The target was the calponin-homology (CH) domain-containing protein from Spirurina.

Target sequence: MKKGDFVEIQAHITVIVTLQDEIFSQAQVIKPFNPASIKEALLRWCQHKLQGYPVKVTNFSSSWADGMAFCALIHRFAPDAFDFNMLDPRNRRGNFELAFKVAEDNGVVPLLEVDDMLMMGDRPDWKCVFTYVQTFYKEFKDRP

Starting nanobody (VHH), numbered sequentially along its chain: EVQLVESGGGLVQAGGSLRLSCVASGISVRSSGLAWYRQPPGNERDWVATIQLRLIYYADSVKGRFTVSRDNAKNTLYLQMNSLEPEDTATYYCWDWFDQIWGQGTLVTVSS

This is the structural model for those sequences.
């Protein structure tokens, strides 16, 4: 995964701001602004999309540490890209490399790097994971 | 208790440069979603730039002139402002997206 050049950085500006505005706008009529509500809604979206996968996602930190949840999430929307059943949760580097590559190939903004996840270990910073998973939501929210 | 403290504002002539600092405590600038906003006199706050992970975004009005960076060891976010114009005159604020916390602001005045 490469860091964006200046042109790529400009193309990504709308992802973060638009995704935040979209989630906030959908909630604004019914609820006051609430970052915790946005976090909970994204977690529930992930849990819904991962039904049938042998992964349990209960947070944006430890649940993502071995890369299997990222693989499951991208596989849910690109099932022909790889065989999920051949993955090994102990191969964290391989899982992140696969998931992030396939995600980028399918239009997901490449916000998070493999080495960042490996460096954070068993309890990655939830803000990093949450922000990256929002880009999955942005790309896939209107797909079956 | 997240706190953000801006500094580095001042008076500068058009065409000049200035670097603003935002020192953070209670959060890590490495992983937090941080932004610069500015409030011109008598106007509302306008978004200037955002940094999250490896992504940095700029408002069209500042692209190519302003650069965001950070120093993780000092837990500090920077805004380097070059080719300043009188329209850049504003109070500049650092903002933490996750915690919804503003700094107190630092005034930048660009004279003709």
């Amino acid at each position: 995964m490469k860091k964006g050049d200046f042109v790529e950085i400009q193309a990504h500006i709308t992802v973060i701001v638009t995704l935040q505005d979209e989630i906030f706008s959908q909630a604004q009529v019914i609820k006051p602004f609430n970052p915790a509500s946005i976090k909970e809604a994204l977690l529930r979206w992930c849990q819904h999309k991962l039904q049938g996968y042998p992964v349990k996602v209960t947070n944006f930190s430890s649940s993502w540490a071995d890369g299997m949840a990222f693989c499951a999430l991208i596989h849910r929307f690109a099932p022909d890209a790889f065989d999920f059943n051949m993955l090994d949760p102990r191969n964290r580097r391989g899982n992140f490399e696969l998931a992030f590559k396939v995600a980028e190939d399918n239009g997901v903004v490449p916000l998070l790097e493999v080495d960042d996840m490996l460096m954070m270990g068993d309890r990655p910073d939830w803000k990093c994971v949450f922000t990256y998973v929002q880009t999955f939501y942005k790309e896939f929210k209107d797909r079956p | 208790e997240v706190q953000l403290v801006e500094s580095g504002g001042g008076l500068v002539q058009a065409g000049g440069s200035l670097r603003l600092s935002c020192v953070a405590s209670g959060i890590s600038v490495r992983s937090s979603g941080l932004a610069w906003y500015r409030q011109p006199p008598g106007n509302e706050r306008d978004w200037v730039a955002t940094i999250q992970l490896r992504l940095i975004y700029y408002a069209d009005s500042v692209k190519g002139r302003f650069t965001v960076s950070r120093d993780n060891a000092k837990n500090t976010l920077y805004l380097q402002m070059n080719s300043l114009e009188p329209e850049d005159t504003a109070t500049y604020y650092c903002w933490d997206w996750f915690d919804q916390i503003w700094g107190q602001g630092t005034l930048v005045t660009v004279s003709s």

All structures and outcomes described here came from computation, and none was measured in an experiment.

The first mutant carried Y57Q in the binder's CDR2, and relative to the starting design, predicted binding improved. Tyr57 had rested against the target's Ile9 and His12, whereas Gln57 found no lasting partner. The binder shifted, and its Gln52 and Leu55 also lost contacts, so the contacts did not explain the gain. Y57Q was kept.

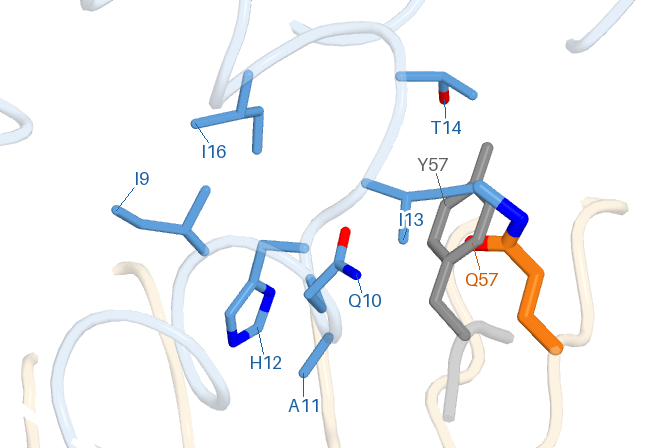
Y57Q near the target's Ile9 and His12, with the old side chain gray, the new one orange and target residues blue. Only one of the repeated predictions is pictured each time, with dashes for its possible hydrogen bonds; the text goes by what most predictions agree on, which may be fewer bonds.

With L53V in CDR2, the modelled binder appeared to bind far less tightly than the best design so far. Leu53 had packed against the target's Leu111, Cys128 and Thr131, and the mutant could not be placed reliably. Valine, shorter and branched nearer the backbone, probably could not fill this largely nonpolar site.

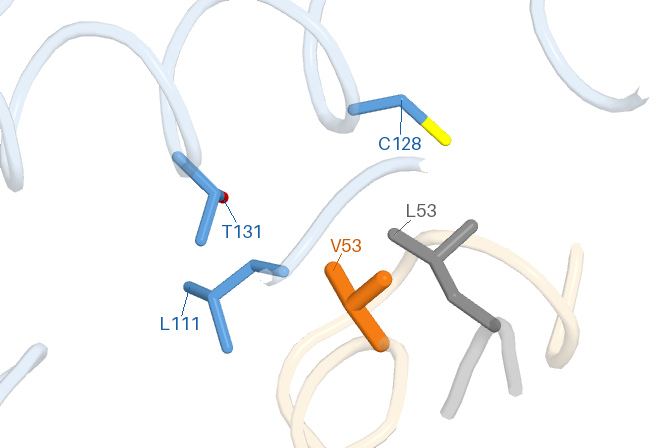
L53V with the target's Leu111, Cys128 and Thr131.

Adding I27L to CDR1 was expected to make binding tighter. Both side chains only grazed the target's Lys127, so although the binder moved, no new contact accounted for the improvement. I27L joined Y57Q in the best design so far.

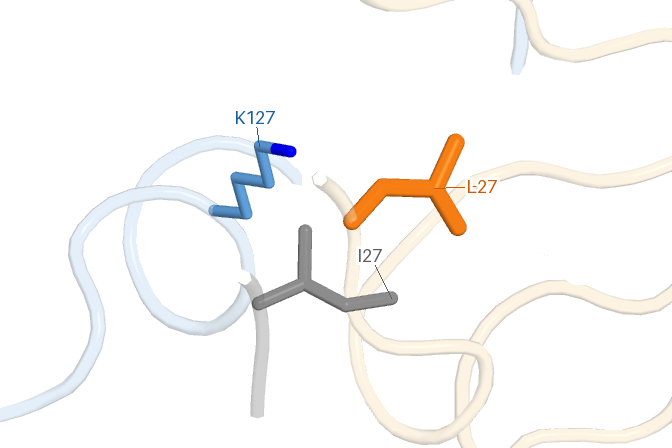
I27L with the target's Lys127.

R54H in CDR2 rendered the binder less potent in predicted binding. Arg54 had packed against the target's Leu111 and Glu113 and formed a salt bridge with the latter. In a shifted pose, His54 still touched Glu113 and hydrogen-bonded to the target's Asp116, which apparently did not repay the lost salt bridge and Leu111 contact. Arg54 stayed.

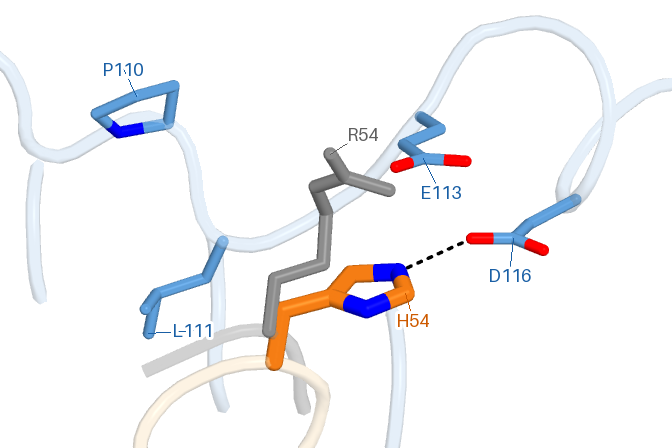
R54H with the target's Leu111, Glu113 and Asp116.

S31K in CDR1 was predicted to disfavor binding strongly. Ser31 had hydrogen-bonded to the target's Asp125, and the mutant had no dependable binding pose. Lysine might in principle pair with an aspartate, but this spot probably needed a small hydrogen-bond donor.

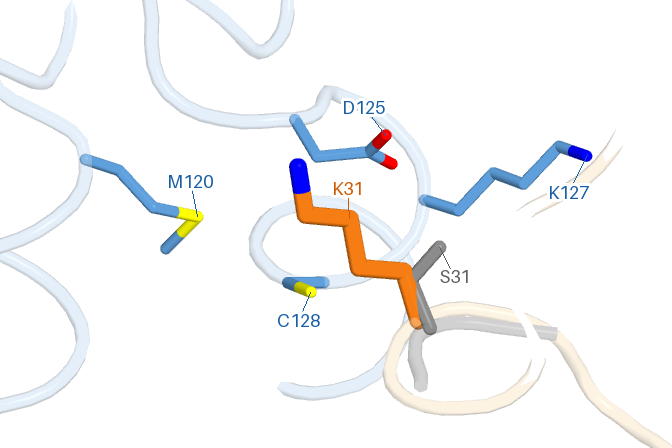
S31K with the target's Asp125, Lys127 and Cys128.

With F98S in place in CDR3, predicted binding fell sharply. Phe98 had lain against the target's Trp126, Lys127 and Phe130, whose rings and aliphatic chain suit an aromatic partner. Serine offers almost none of that nonpolar surface, which may be why the mutant's position on the target was uncertain.

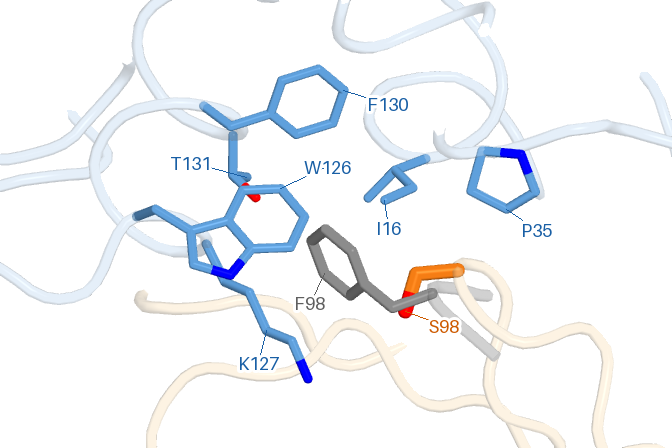
F98S, laid onto the earlier design's pose, with the target's Trp126, Lys127 and Phe130.

The next mutant carried T50A in CDR2, and computed binding deteriorated. Neither Thr50 nor Ala50 touched the target consistently. The pose changed and the binder's Ser31 gained packing against the target's Asp125, leaving the decline unexplained by contacts. Threonine may have helped support the binding loops.

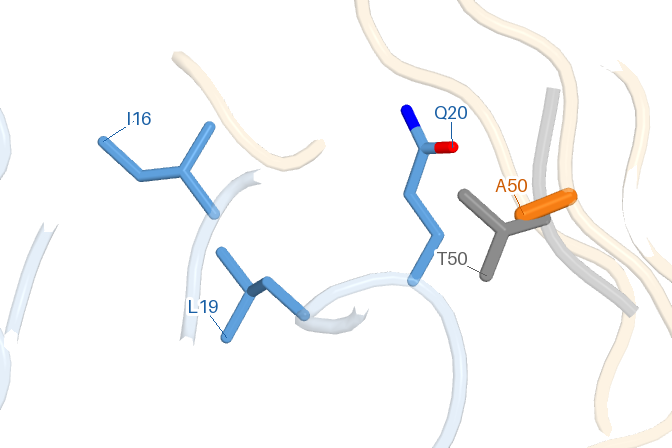
T50A with the target's Ile16, Leu19 and Gln20.

With F98N, the binder appeared in the model to bind much less tightly. The ring's contacts with the target's Trp126, Lys127 and Phe130 were again given up, and no trustworthy pose emerged. Asparagine is larger than serine but also polar, so both results suggested a need for a broad hydrophobic face.

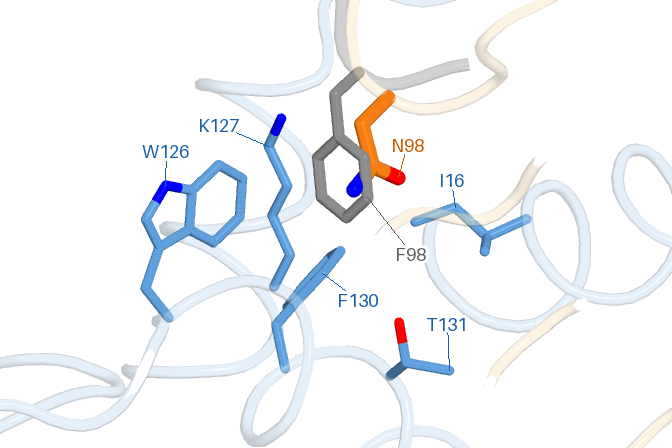
F98N with the target's Trp126, Lys127 and Phe130.

Adding S32Y to CDR1 was expected to make binding far weaker. Ser32 had only brushed the target's Lys127, yet the mutant could not be positioned with confidence. A residue that contributes little contact may still have no room for a large ring.

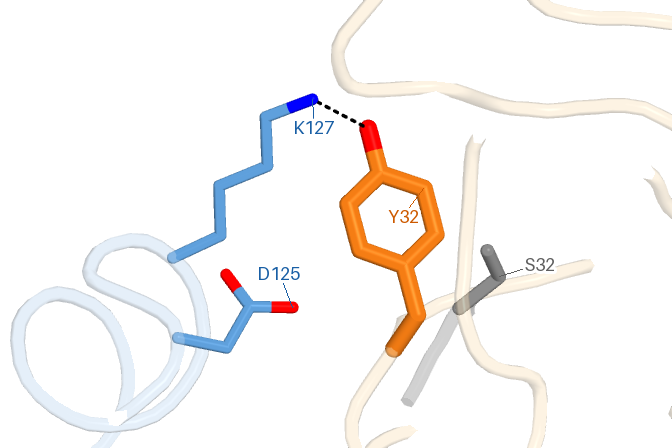
S32Y with the target's Asp125 and Lys127.

R30F in CDR1 made the binder a stronger predicted partner for the target. Arg30 had formed a salt bridge with the target's Asp116, while Phe30, in an adjusted pose, packed against the target's Cys128. Covering nonpolar surface beside the site of the binder's Leu53 was plausibly worth more than the charge pair. R30F was carried forward with Y57Q and I27L.

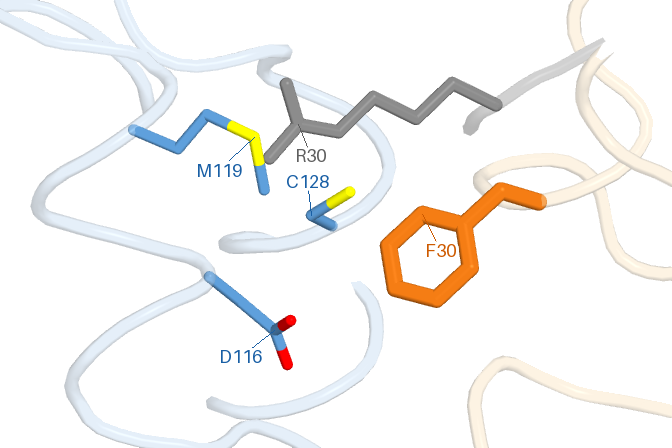
R30F with the target's Asp116, Met119 and Cys128.

S31I heavily disfavored binding in the prediction. Ile31 packed against the target's Asp125, Lys127 and Cys128 but could not make serine's hydrogen bond to Asp125. The binder shifted and its Phe30 lost contact with Cys128. As with lysine, a larger side chain seemed a poor substitute for the small hydroxyl.

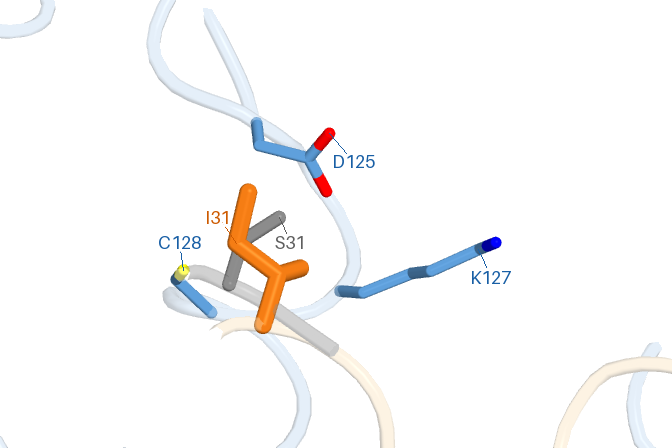
S31I with the target's Asp125, Lys127 and Cys128.

With R54H in place, this time alongside Phe30, predicted binding rose. Arg54 had by then formed salt bridges with the target's Glu113 and Asp116. In a shifted pose, His54 packed against both and against the target's Leu111, hydrogen-bonded to Asp116, and made a backbone-to-backbone hydrogen bond with Leu111. The binder's Phe30 also gained contact with Asp116.

Only R30F distinguished this from the earlier R54H mutant, so the value of histidine depended on position 30. Perhaps removing Arg30 from Asp116 let His54 settle closer to the target. R54H was added to the best design so far.

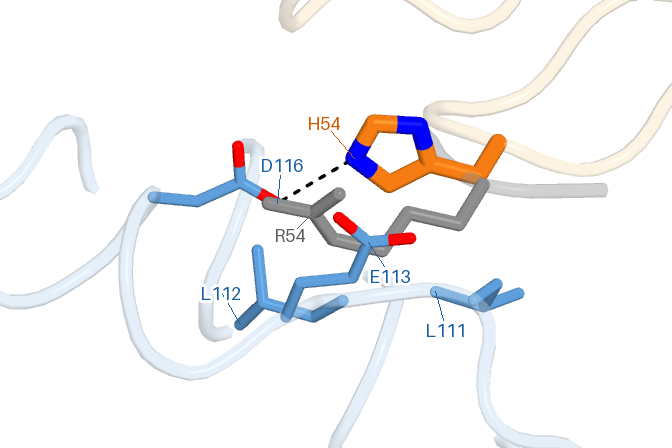
R54H with the target's Leu111, Leu112, Glu113 and Asp116.

For the L53W mutant, computed binding deteriorated severely. Leu53 had been nestled among the target's Leu111, Leu112, Cys128 and Thr131, and tryptophan left no credible pose. Together with the valine result, this suggested that hydrophobicity was not enough and that size and shape had to match.

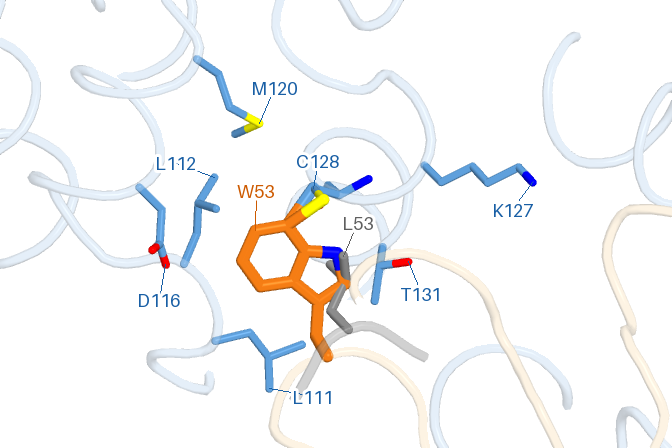
L53W with the target's Leu111, Leu112, Cys128 and Thr131.

With T50Y, the modelled binder appeared to hold the target far less tightly. Thr50 had lightly touched the target's Val17 and Thr18, while Tyr50 made no stable contact. As the binder moved, its Gln52 gained a hydrogen bond and packing with the target's Thr131, and its Ser31 lost packing against Asp125. Both smaller and larger replacements had now done worse, consistent with a structural role for threonine.

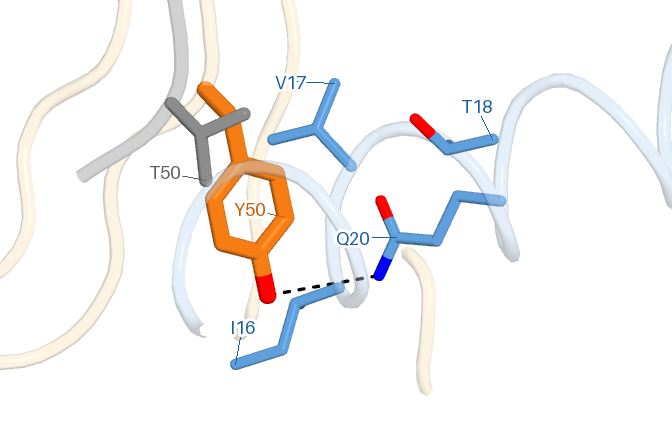
T50Y with the target's Ile16, Val17, Thr18 and Gln20.

Adding D99Q to CDR3 was expected to leave binding about the same. Asp99 had formed a salt bridge with the target's Lys127 in the starting design but by now scarcely reached it, so there was probably little to lose. Gln99 had no regular partner, although the shifted binder's Gln57 and Trp95 met the target's Phe24 and Ile30, respectively. The mutation was not kept.

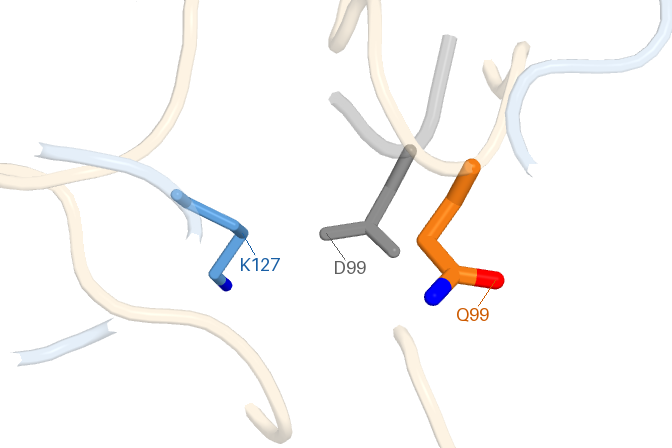
D99Q with the target's Lys127.

Q57A lowered the binder's predicted affinity. Unlike Gln57, Ala57 packed against the target, at Gln20. The pose shifted, and the binder's Gln52 and His54 gained packing with the target's Thr131 and Leu112, respectively. As in the first mutant, contacts did not explain the preference for glutamine, which stayed.

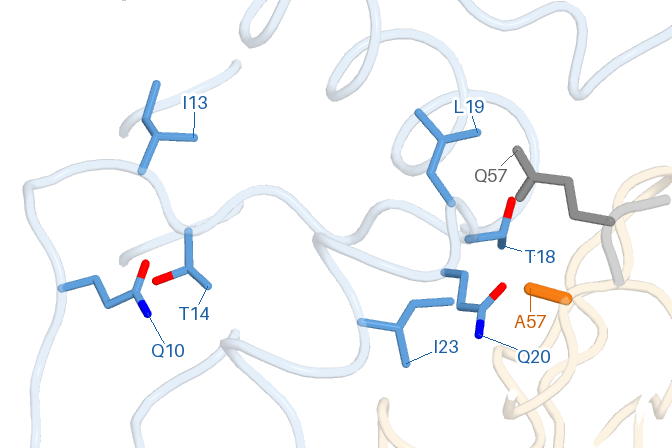
Q57A with the target's Thr18, Leu19 and Gln20.

L53Y was predicted to disfavor binding markedly. Tyr53 kept leucine's contacts with the target's Leu111, Leu112 and Cys128, traded Thr131 for Asp116, and hydrogen-bonded to Asp116 and the Glu113 backbone. In the altered pose, the binder's Ser32 and Gln52 gained hydrogen bonds to the target's Lys127 and Thr131. However, the binder's His54 lost its backbone bond to Leu111 and its packing against Leu111 and Asp116. The larger ring probably disturbed a close fit that extra hydrogen bonds could not replace.

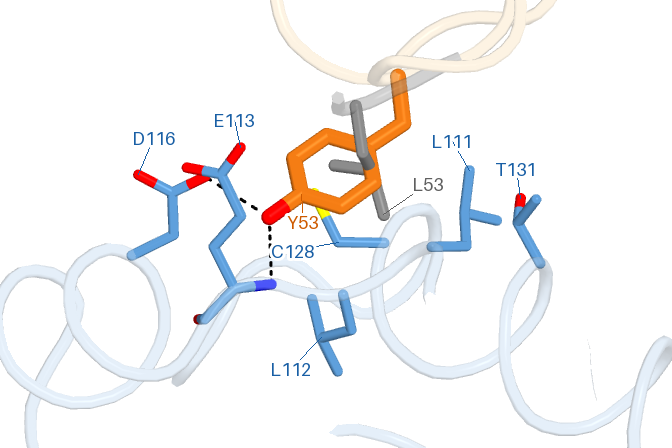
L53Y with the target's Leu111, Leu112, Glu113, Asp116, Cys128 and Thr131.

The best design overall combined I27L, R30F, R54H and Y57Q. It was predicted to bind far better than the starting nanobody, with a confidently modelled interface.

Final sequence: EVQLVESGGGLVQAGGSLRLSCVASGLSVFSSGLAWYRQPPGNERDWVATIQLHLIQYADSVKGRFTVSRDNAKNTLYLQMNSLEPEDTATYYCWDWFDQIWGQGTLVTVSS

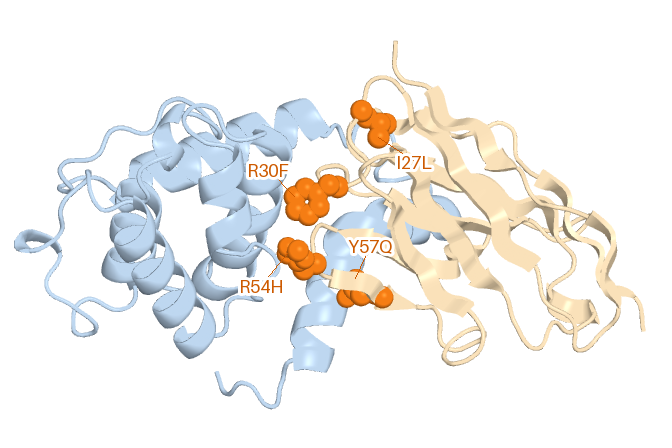
The final complex, with the target pale blue, the binder pale orange and the side chains that differ from the start as orange spheres.

For this target, the predictions favored two hydrophobic anchors on the binder: leucine at 53, fitted among the target's Leu111, Leu112, Cys128 and Thr131, and phenylalanine at 98, against Trp126, Lys127 and Phe130. Around them, they favored a small hydroxyl at 31 for the target's Asp125, phenylalanine at 30 against Asp116 and Cys128, and, once that ring was present, histidine at 54 bonding to Asp116 and the Leu111 backbone. The binder's Trp97 also covered the target's Phe33, Pro35 and Phe130, and its Trp47, Gln52 and Leu55 added packing, but these were never varied. Leu27, Thr50 and Gln57 were preferred in the binder despite little direct contact.

The predictions argued against shrinking or enlarging the binder's residue 53, placing small polar residues at 98, and adding bulk at 31, 32 or 50. Salt bridges at 30 and 54 proved replaceable, and added contacts alone were a poor guide to predicted binding.